The target is an SDR family NAD(P)-dependent oxidoreductase from Prevotellaceae.

Target sequence: MNILIIGATSGIGKALFLKYANADNRIGIVGRRTNLLNELSQQYPSKTIVSKADVTNLNEIEQAINTLLKEFGHLDLAIMCAGVGDINATLDYAIERPAIDTNVVGWTYVIDRLYCIFEQQGYGHLVAITSAGGLRGEPAAPAYSATKAYQINYMEAIRKKAFRNGGCITVTDVRP

Starting binder sequence: MIDLLAELIASSESERKIAIVETSGPSEDPPLIYVAVAKDGNVYVREAPSDDIEDVLEEAEEFLEEVE

Structure prediction before any mutation:
């Protein structure tokens, strides 16, 4: 498969990269941290394509996606793992804004772009890692929980949109 | 799908972990809904009993207790 993982440098995204790279796949990895991306790529150099991008920079993320799509020719699986959140006891806006910018603004652009790629292909599997923390408002992390509620609702809408467009795109919402 | 869930749960570094998965199914509504649980490096997956979130959450807690 040709696989794109956005947010591949830590956590779930890194684990998914290592799993899929250990099989017969080609993998595009996207993230902010060039050193960590290069470390992952060096473990599987013949099957990994690296692109640095911050999802909050729409030009960077668009260029990263376009580069990987050009190299692969098509995309089978895309996994959106990028996310930001922190405990916010004081409603400090410096904590809230990065969660909104990453988990909503950048995230929506990425999902929409990937959906359009798969729609043009007539097949593909679009996966977002959301959170069970989006099911209820969380007083410890109000922006984070709200952004995850946004993502859950958006993925439901995208799944229904894909169904009405002929059901050729698989849409998956994973809520750890 | 199961491979994806296995890596998600293993990467959490949790001894026990629950994930709810909604994916494309044969109808627009409801989706296919799965409950995944991890214990001791193993992943167990079960189809959810309904699309009611309270039923799904209850199933997830029961499933985690059942698996050894």
């Amino acid at each position: 498969m040709n696989i794109l993982i956005i947010g591949a440098t830590s956590g779930i995204g890194k684990a998914l990269f290592l799993k899929y790279a250990n099989a017969d796949n080609r993998i595009g990895i996207v993230g902010r941290r060039t050193n960590l991306l290069n470390e992952l790529s060096q473990q599987y150099p013949s099957k990994t394509i690296v692109s640095k991008a911050d999802v909050t920079n729409l030009n960077e993320i668009e260029q990263a996606i376009n580069t990987l799509l050009k190299e692969f020719g098509h995309l089978d699986l895309a996994i959106m793992c990028a996310g930001v959140g922190d405990i916010n006891a004081t409603l400090d806006y410096a904590i809230e804004r990065p969660a909104i910018d990453t988990n909503v603004v950048g995230w929506t652009y990425v999902i929409d772009r990937l959906y359009c790629i798969f729609e043009q292909q007539g097949y593909g599997h679009l996966v977002a890692i959301t959170s069970a923390g989006g099911l209820r408002g969380e007083p410890a992390a109000p922006a984070y929980s709200a952004t995850k509620a946004y993502q859950i609702n958006y993925m439901e809408a995208i799944r229904k949109k894909a169904f009405r467009n002929g059901g050729c795109i698989t849409v998956t919402d994973v809520r750890p | 799908m199961i491979d994806l869930l296995a890596e998600l749960i293993a990467s959490s570094e949790s001894e026990r972990k629950i994930a709810i998965v909604e994916t494309s199914g044969p109808s627009e509504d409801p989706p296919l809904i799965y409950v995944a649980v991890a214990k001791d490096g193993n992943v167990y997956v079960r189809e959810a009993p309904s699309d009611d979130i309270e039923d799904v959450l209850e199933e997830a807690e029961e499933f985690l207790e059942e698996v050894e």

Every structure and binding outcome described here is computed, not measured.

## Step 1: K17Q/E28I

Would K17Q/E28I hurt the binder's grip on the target? Yes, it is predicted to weaken binding. The binder's loop residue E28 lies against target K160 and F163, hydrogen-bonds to R159 through its backbone and forms a salt bridge with R164. Isoleucine keeps none of this. Position 17 makes no lasting contact either way, so E28I is the likelier cause.

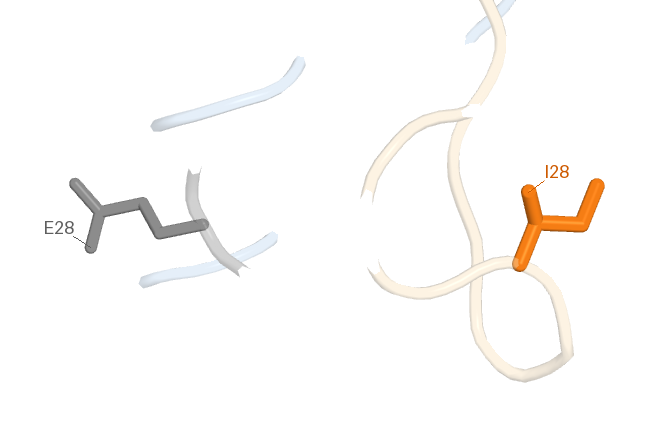
E28I, with the old binder laid onto the new pose and no target residue near enough to draw; close-ups show old side chains gray, new ones orange and target residues blue. Each close-up shows one of several predicted models, with close polar atoms joined by dashes; the discussion ignores those that don't recur across predictions.

## Step 2: V21Q/E28Y

How would you describe the impact of V21Q/E28Y on binding? Strongly negative, most likely, with no reliable placement of the binder. Polar glutamine replaces a strand valine that rests on target V174, while tyrosine removes the charge that pairs with target R164. Either could be responsible.

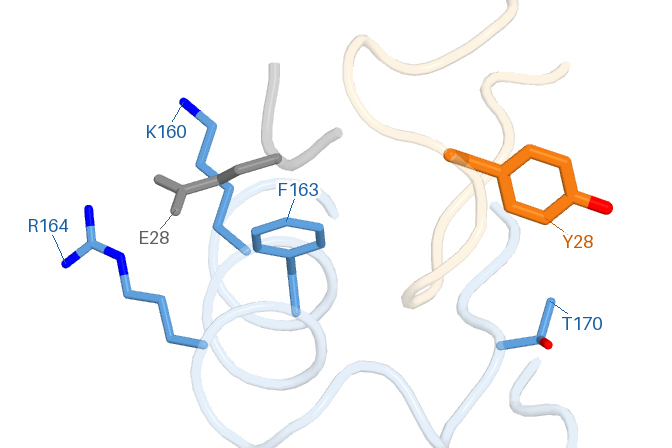
E28Y laid onto the earlier pose, beside target K160, F163, R164 and T170.

## Step 3: S27Y/E28A/P31Q

What is the expected affinity change for S27Y/E28A/P31Q? A decrease. In this binder loop, A28 still contacts target R159 and F163 but loses K160 and the R164 salt bridge. Q31 gives up proline's contact with target R159, and Y27 only grazes F163. The thinner loop contacts may explain the decline.

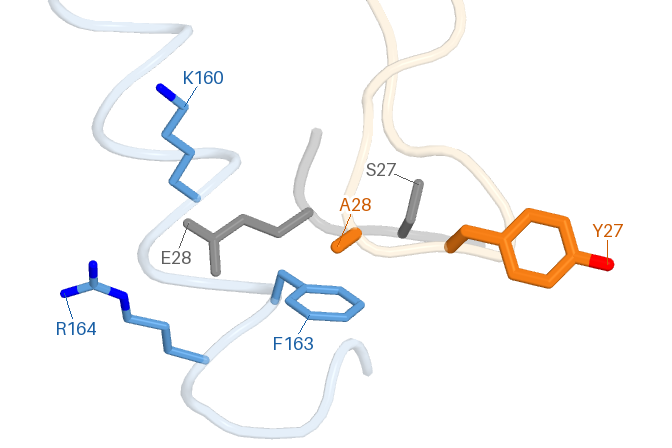
E28A and S27Y near target K160, F163 and R164.

## Step 4: L4M/L8I/S24T

Is the interaction likely to be reinforced by L4M/L8I/S24T? Yes, likely reinforced, and this variant becomes the current lead. In the binder's first helix, I8 retains leucine's contacts with target I12, I129 and V174 and adds L16 and P176. M4 keeps target V127 but leaves L16, while T24 preserves serine's hydrogen bonds to target V171. Isoleucine's branched shape may fit this hydrophobic patch better, though no substitution is tested alone.

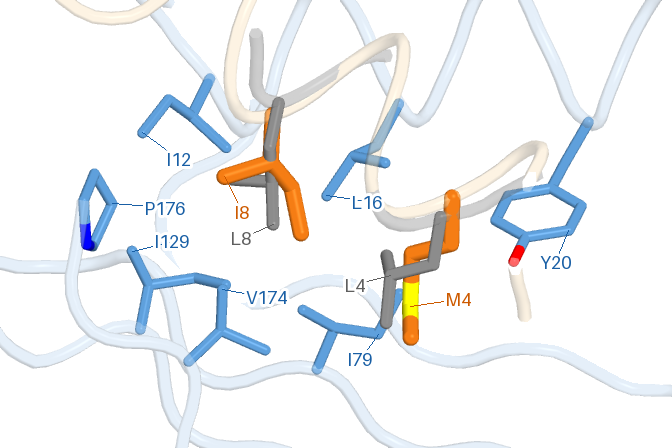
L8I and L4M among target I12, L16, Y20, I129, V174 and P176.

## Step 5: T24R/E28M

Would T24R/E28M hurt the binder's grip? Yes, weaker binding is predicted. R24, just past the binder's first strand, keeps the backbone pairing with target V171 but loses threonine's extra hydrogen bond and its contact with T170, lying against R159 and F163 instead. M28 merely brushes target F163. Trading an acid for a base beside this positively charged target helix is probably unfavorable.

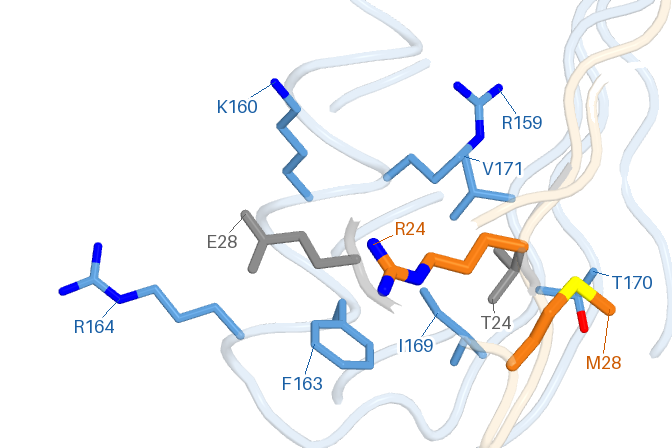
T24R and E28M near target R159, F163, R164, T170 and V171.

## Step 6: D3K/S12I/E28K

How would you describe the impact of D3K/S12I/E28K? Negligible, most likely, so the current lead stays. Binder K3 loses aspartate's contact with target K19, while the new isoleucine at 12 settles against target P176. K28 loses target K160 and R164 but holds on to R159 and F163. The salt bridge therefore seems dispensable here, unless gains elsewhere mask its loss.

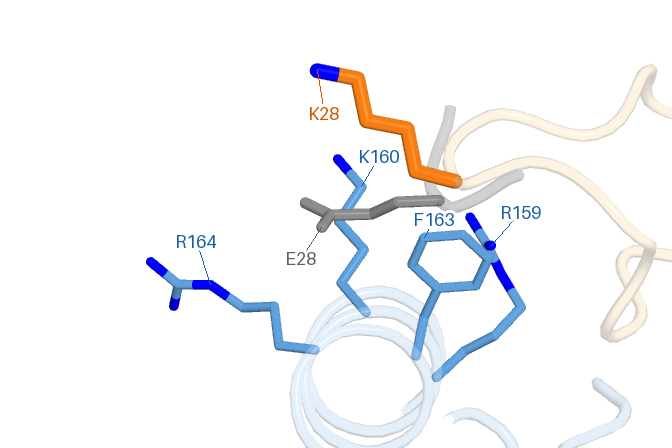
E28K beside target R159, K160, F163 and R164.

## Step 7: E7Q/E22V

What is the expected affinity change for E7Q/E22V? None to speak of, and neither substitution is kept. On the binder's helix, Q7 still meets target K19 and adds A15. On its strand, V22 gives up salt bridges to target R159 and R175 but retains the backbone hydrogen bond to D173. Valine suits strands, which may help offset the lost charge pairs.

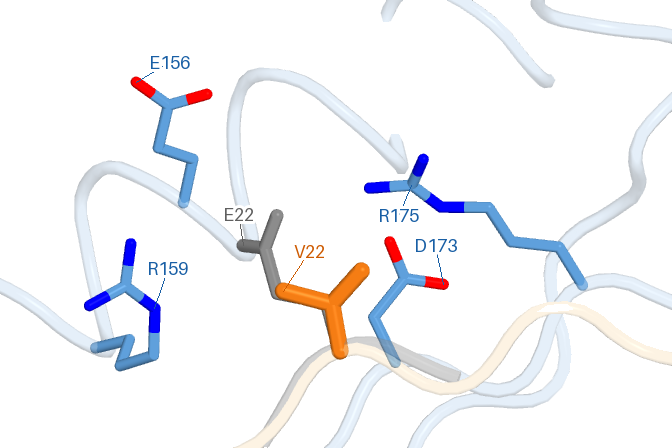
E22V among target E156, R159, D173 and R175.

## Step 8: D3W/T24R/G25L

Is the interaction likely to be reinforced by D3W/T24R/G25L? No, it is likely to be badly undermined, and no dependable complex emerges. All three side chains grow: position 3 beside target K19, position 24 at T170 and V171, and position 25 near F163. Crowding or the loss of glycine's flexibility could disturb the loop, but the cause remains uncertain.

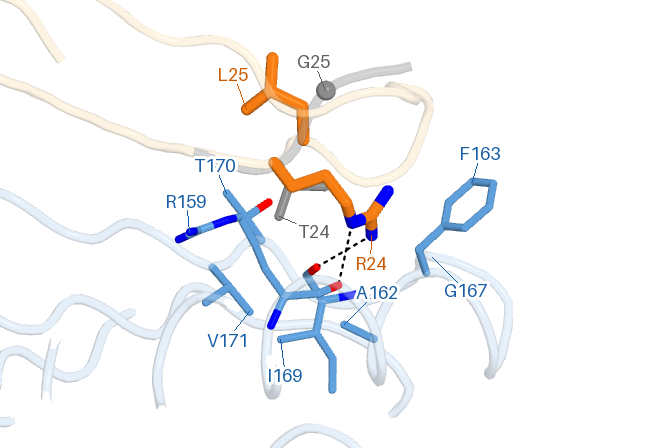
T24R and G25L near target R159, F163, T170 and V171.

## Step 9: M4Y/E22K/E28L

Would M4Y/E22K/E28L hurt the binder's grip? Yes, severely, according to a prediction that cannot place the binder with confidence. Both glutamates that pair with target arginines disappear, and K22 would bring positive charge toward target R159 and R175. Tyrosine may also fit against target V127 less readily than flexible methionine.

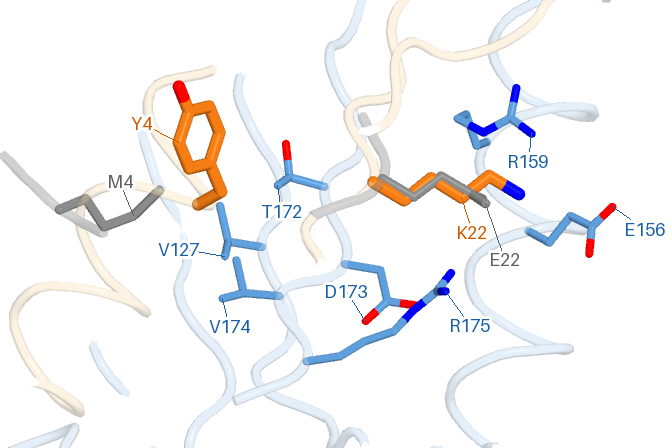
E22K and M4Y laid onto the earlier pose, near target V127, R159, D173 and R175.

## Step 10: I8L/S27E/E28Y

How would you describe the impact of I8L/S27E/E28Y? Very negative, most likely. Binder L8 reaches only target L16 and V174, losing I12, I129 and P176. Neither E27 nor Y28 holds a contact, and T24 slips off target T170. Leucine at 8 is compatible with the starting interface, so the damage plausibly comes from helix and loop loosening together.

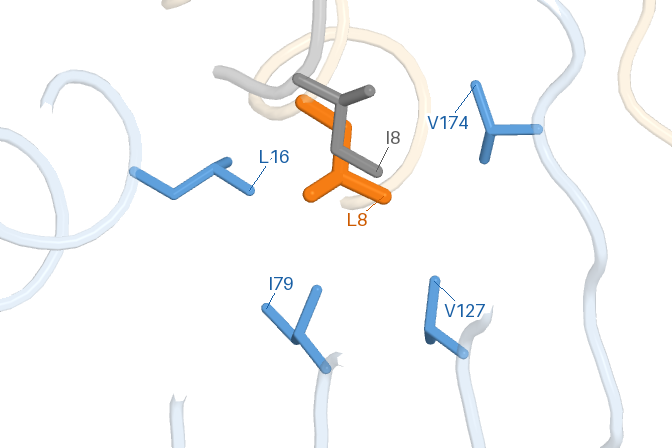
I8L, with the old binder laid onto the new pose, near target L16, I79, V127 and V174.

## Step 11: E7A/E62R

What is the expected affinity change for E7A/E62R? An increase, and both substitutions enter the current lead. Glutamate at binder position 7 rests against target K19, whereas alanine only skims A15, L16 and K19. Position 62, in the second helix, makes no lasting contact before or after. The contacts do not explain the gain, though alanine's preference for helices might contribute.

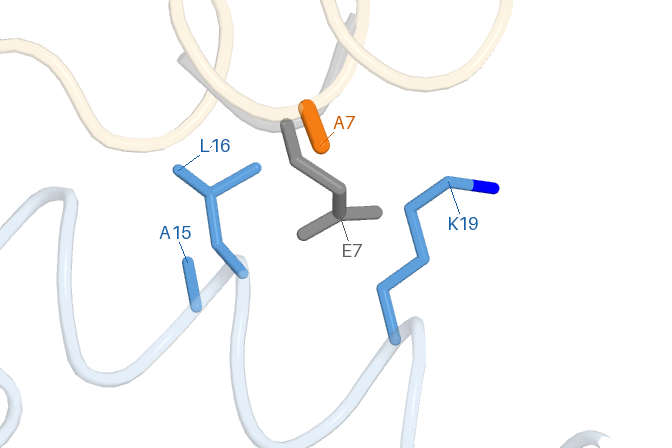
E7A facing target A15, L16 and K19.

## Step 12: I20Y/E22H

Is the interaction likely to be reinforced by I20Y/E22H? No, likely undermined, and by a wide margin. Both binder strand residues keep their backbone hydrogen bonds, and the tyrosine adds contact with target A132. H22 hydrogen-bonds to target R175 but loses glutamate's salt bridges with R159 and R175. Since step 7 tolerates losing those bridges, a poor fit of the two rings may matter more.

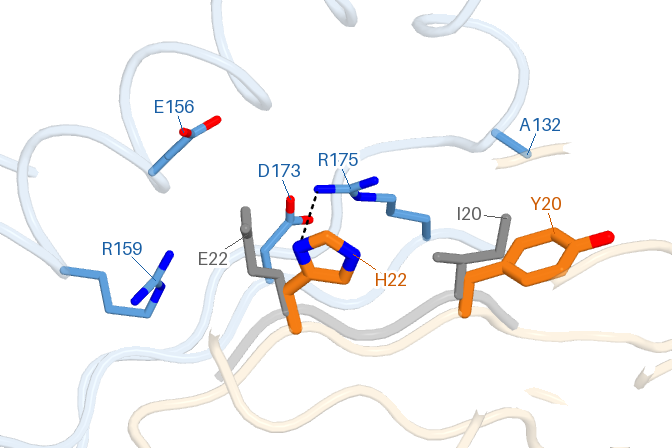
E22H and I20Y near target A132, R159, D173 and R175.

## Step 13: I8F/E22K

Would I8F/E22K hurt the binder's grip? Yes, a large loss is predicted. Binder F8 retains target I12 and P176 but loses L16, I129 and V174, suggesting that the ring fits poorly where isoleucine sits. K22 keeps its backbone bond to target D173, but its positive charge lies close to R175, so repulsion probably replaces attraction.

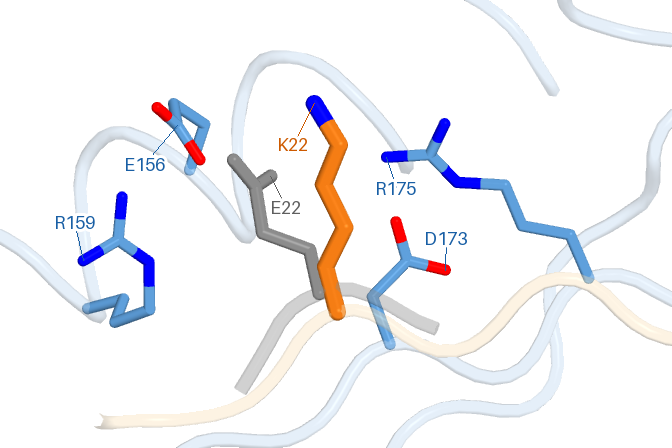
E22K among target E156, R159, D173 and R175.

## Step 14: A7F/S27T

How would you describe the impact of A7F/S27T? Negative, most likely. Binder F7 leans on target K19, which alanine only skims, and T27 grazes F163 just as serine does. Elsewhere, binder E22 loses its salt bridge to target R159. The ring may shift the binder slightly, but the contacts offer no clear explanation.

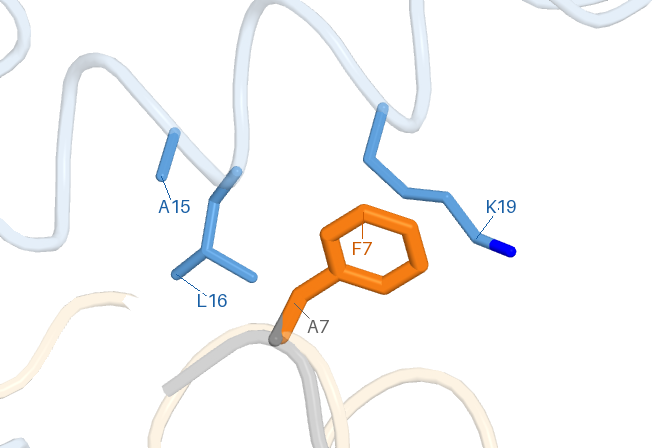
A7F beside target A15, L16 and K19.

## Step 15: V21R/E22K/E54Y

What is the expected affinity change for V21R/E22K/E54Y? A steep decrease, with no trustworthy binding mode. Two positive side chains enter the binder strand that runs along target T172 to R175, with K22 replacing the acidic partner of R159 and R175. Y54 removes another acid, lightly touching target R136. Repulsion from these arginines is a plausible cause.

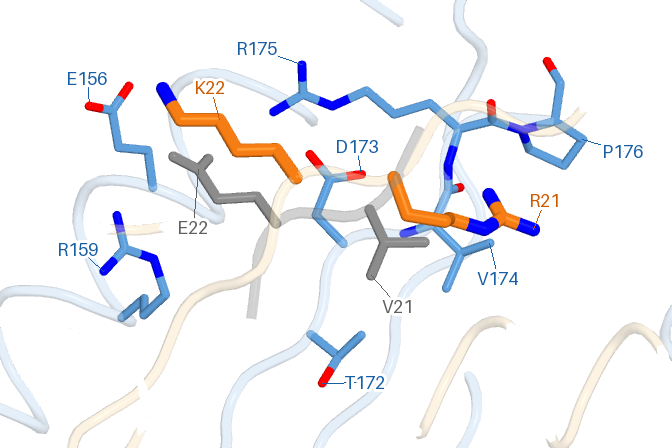
E22K and V21R laid onto the earlier pose, near target R159, D173, V174 and R175.

## Step 16: I2L/I18V

Is the interaction likely to be reinforced by I2L/I18V? Yes, likely reinforced, and the current lead takes both substitutions. Binder position 2 has no lasting target contact, and the smaller V18 only brushes target P176. Farther away, binder D52 gains a salt bridge with target R136, and D51 takes over from I53 against L135. The benefit may be indirect, through a small adjustment of the binder's fold.

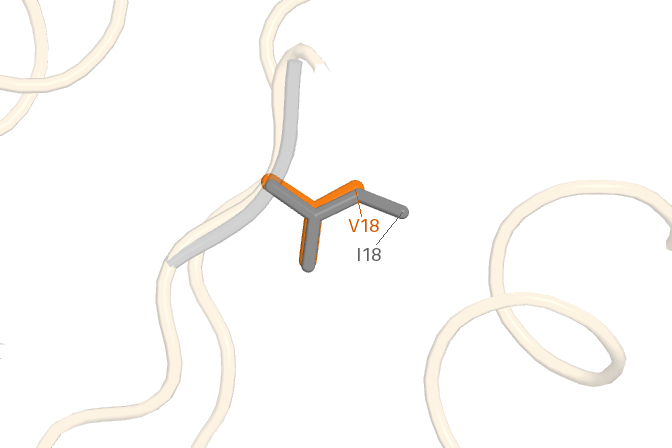
I18V, with no target residue near enough to draw.

## Step 17: M4E/I20V/E28K

Would M4E/I20V/E28K hurt the binder's grip? Yes, it is expected to weaken binding greatly. Binder E4 leaves target V127 and puts a charge against L16 and Y20, while binder I8 loses target I129. V20 preserves isoleucine's contacts with target R175, and K28 loses the R164 salt bridge. Because step 6 tolerates E28K, the acid on a hydrophobic surface is the leading suspect.

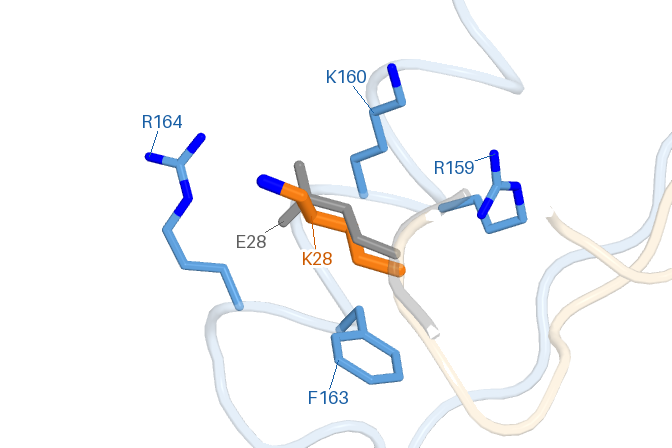
E28K near target R159, K160, F163 and R164.

## The resulting design

The best design overall comes from step 16 and carries I2L/L4M/E7A/L8I/I18V/S24T/E62R. It is predicted to bind far better than the starting design, with a confidently modelled interface.

Final binder sequence: MLDMLAAIIASSESERKVAIVETTGPSEDPPLIYVAVAKDGNVYVREAPSDDIEDVLEEAERFLEEVE

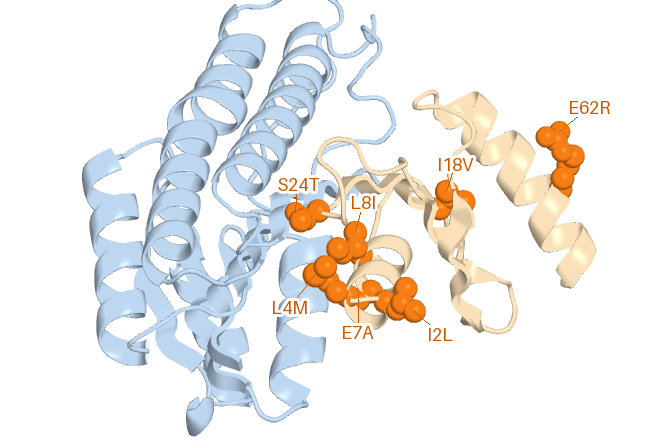
The final complex, with the target pale blue, the binder pale orange and side chains that differ from the start shown as orange spheres.

## What this target wants

The predictions favor a binder helix with nonpolar, nonaromatic side chains on the target's hydrophobic patch: I8 against target I12, L16, I129, V174 and P176, M4 against target Y20 and V127, and L5 against target V174. Alanine suits binder position 7.

They also favor a strand whose backbone pairs with the target's, joining binder I20, E22 and T24 to target R175, D173 and V171. Small hydroxyl-bearing side chains fit at 23 and 24, hydrogen-bonding to target T172 and V171.

Acidic residues suit the target's positive surface, with binder E22 meeting R159 and R175, E28 meeting R164, D29 meeting K160 and D52 meeting R136. Individual bridges appear negotiable, since V22 and K28 each occur in a variant predicted to hold steady, but no variant replacing either glutamate improves.

The predictions disfavor variants with lysine at 22, arginine at 24, polar or charged residues at 21, an acid at 4, or aromatic rings at 4, 7, 8, 20 or 28. Each of these is tested alongside other substitutions, so its individual cost remains an inference.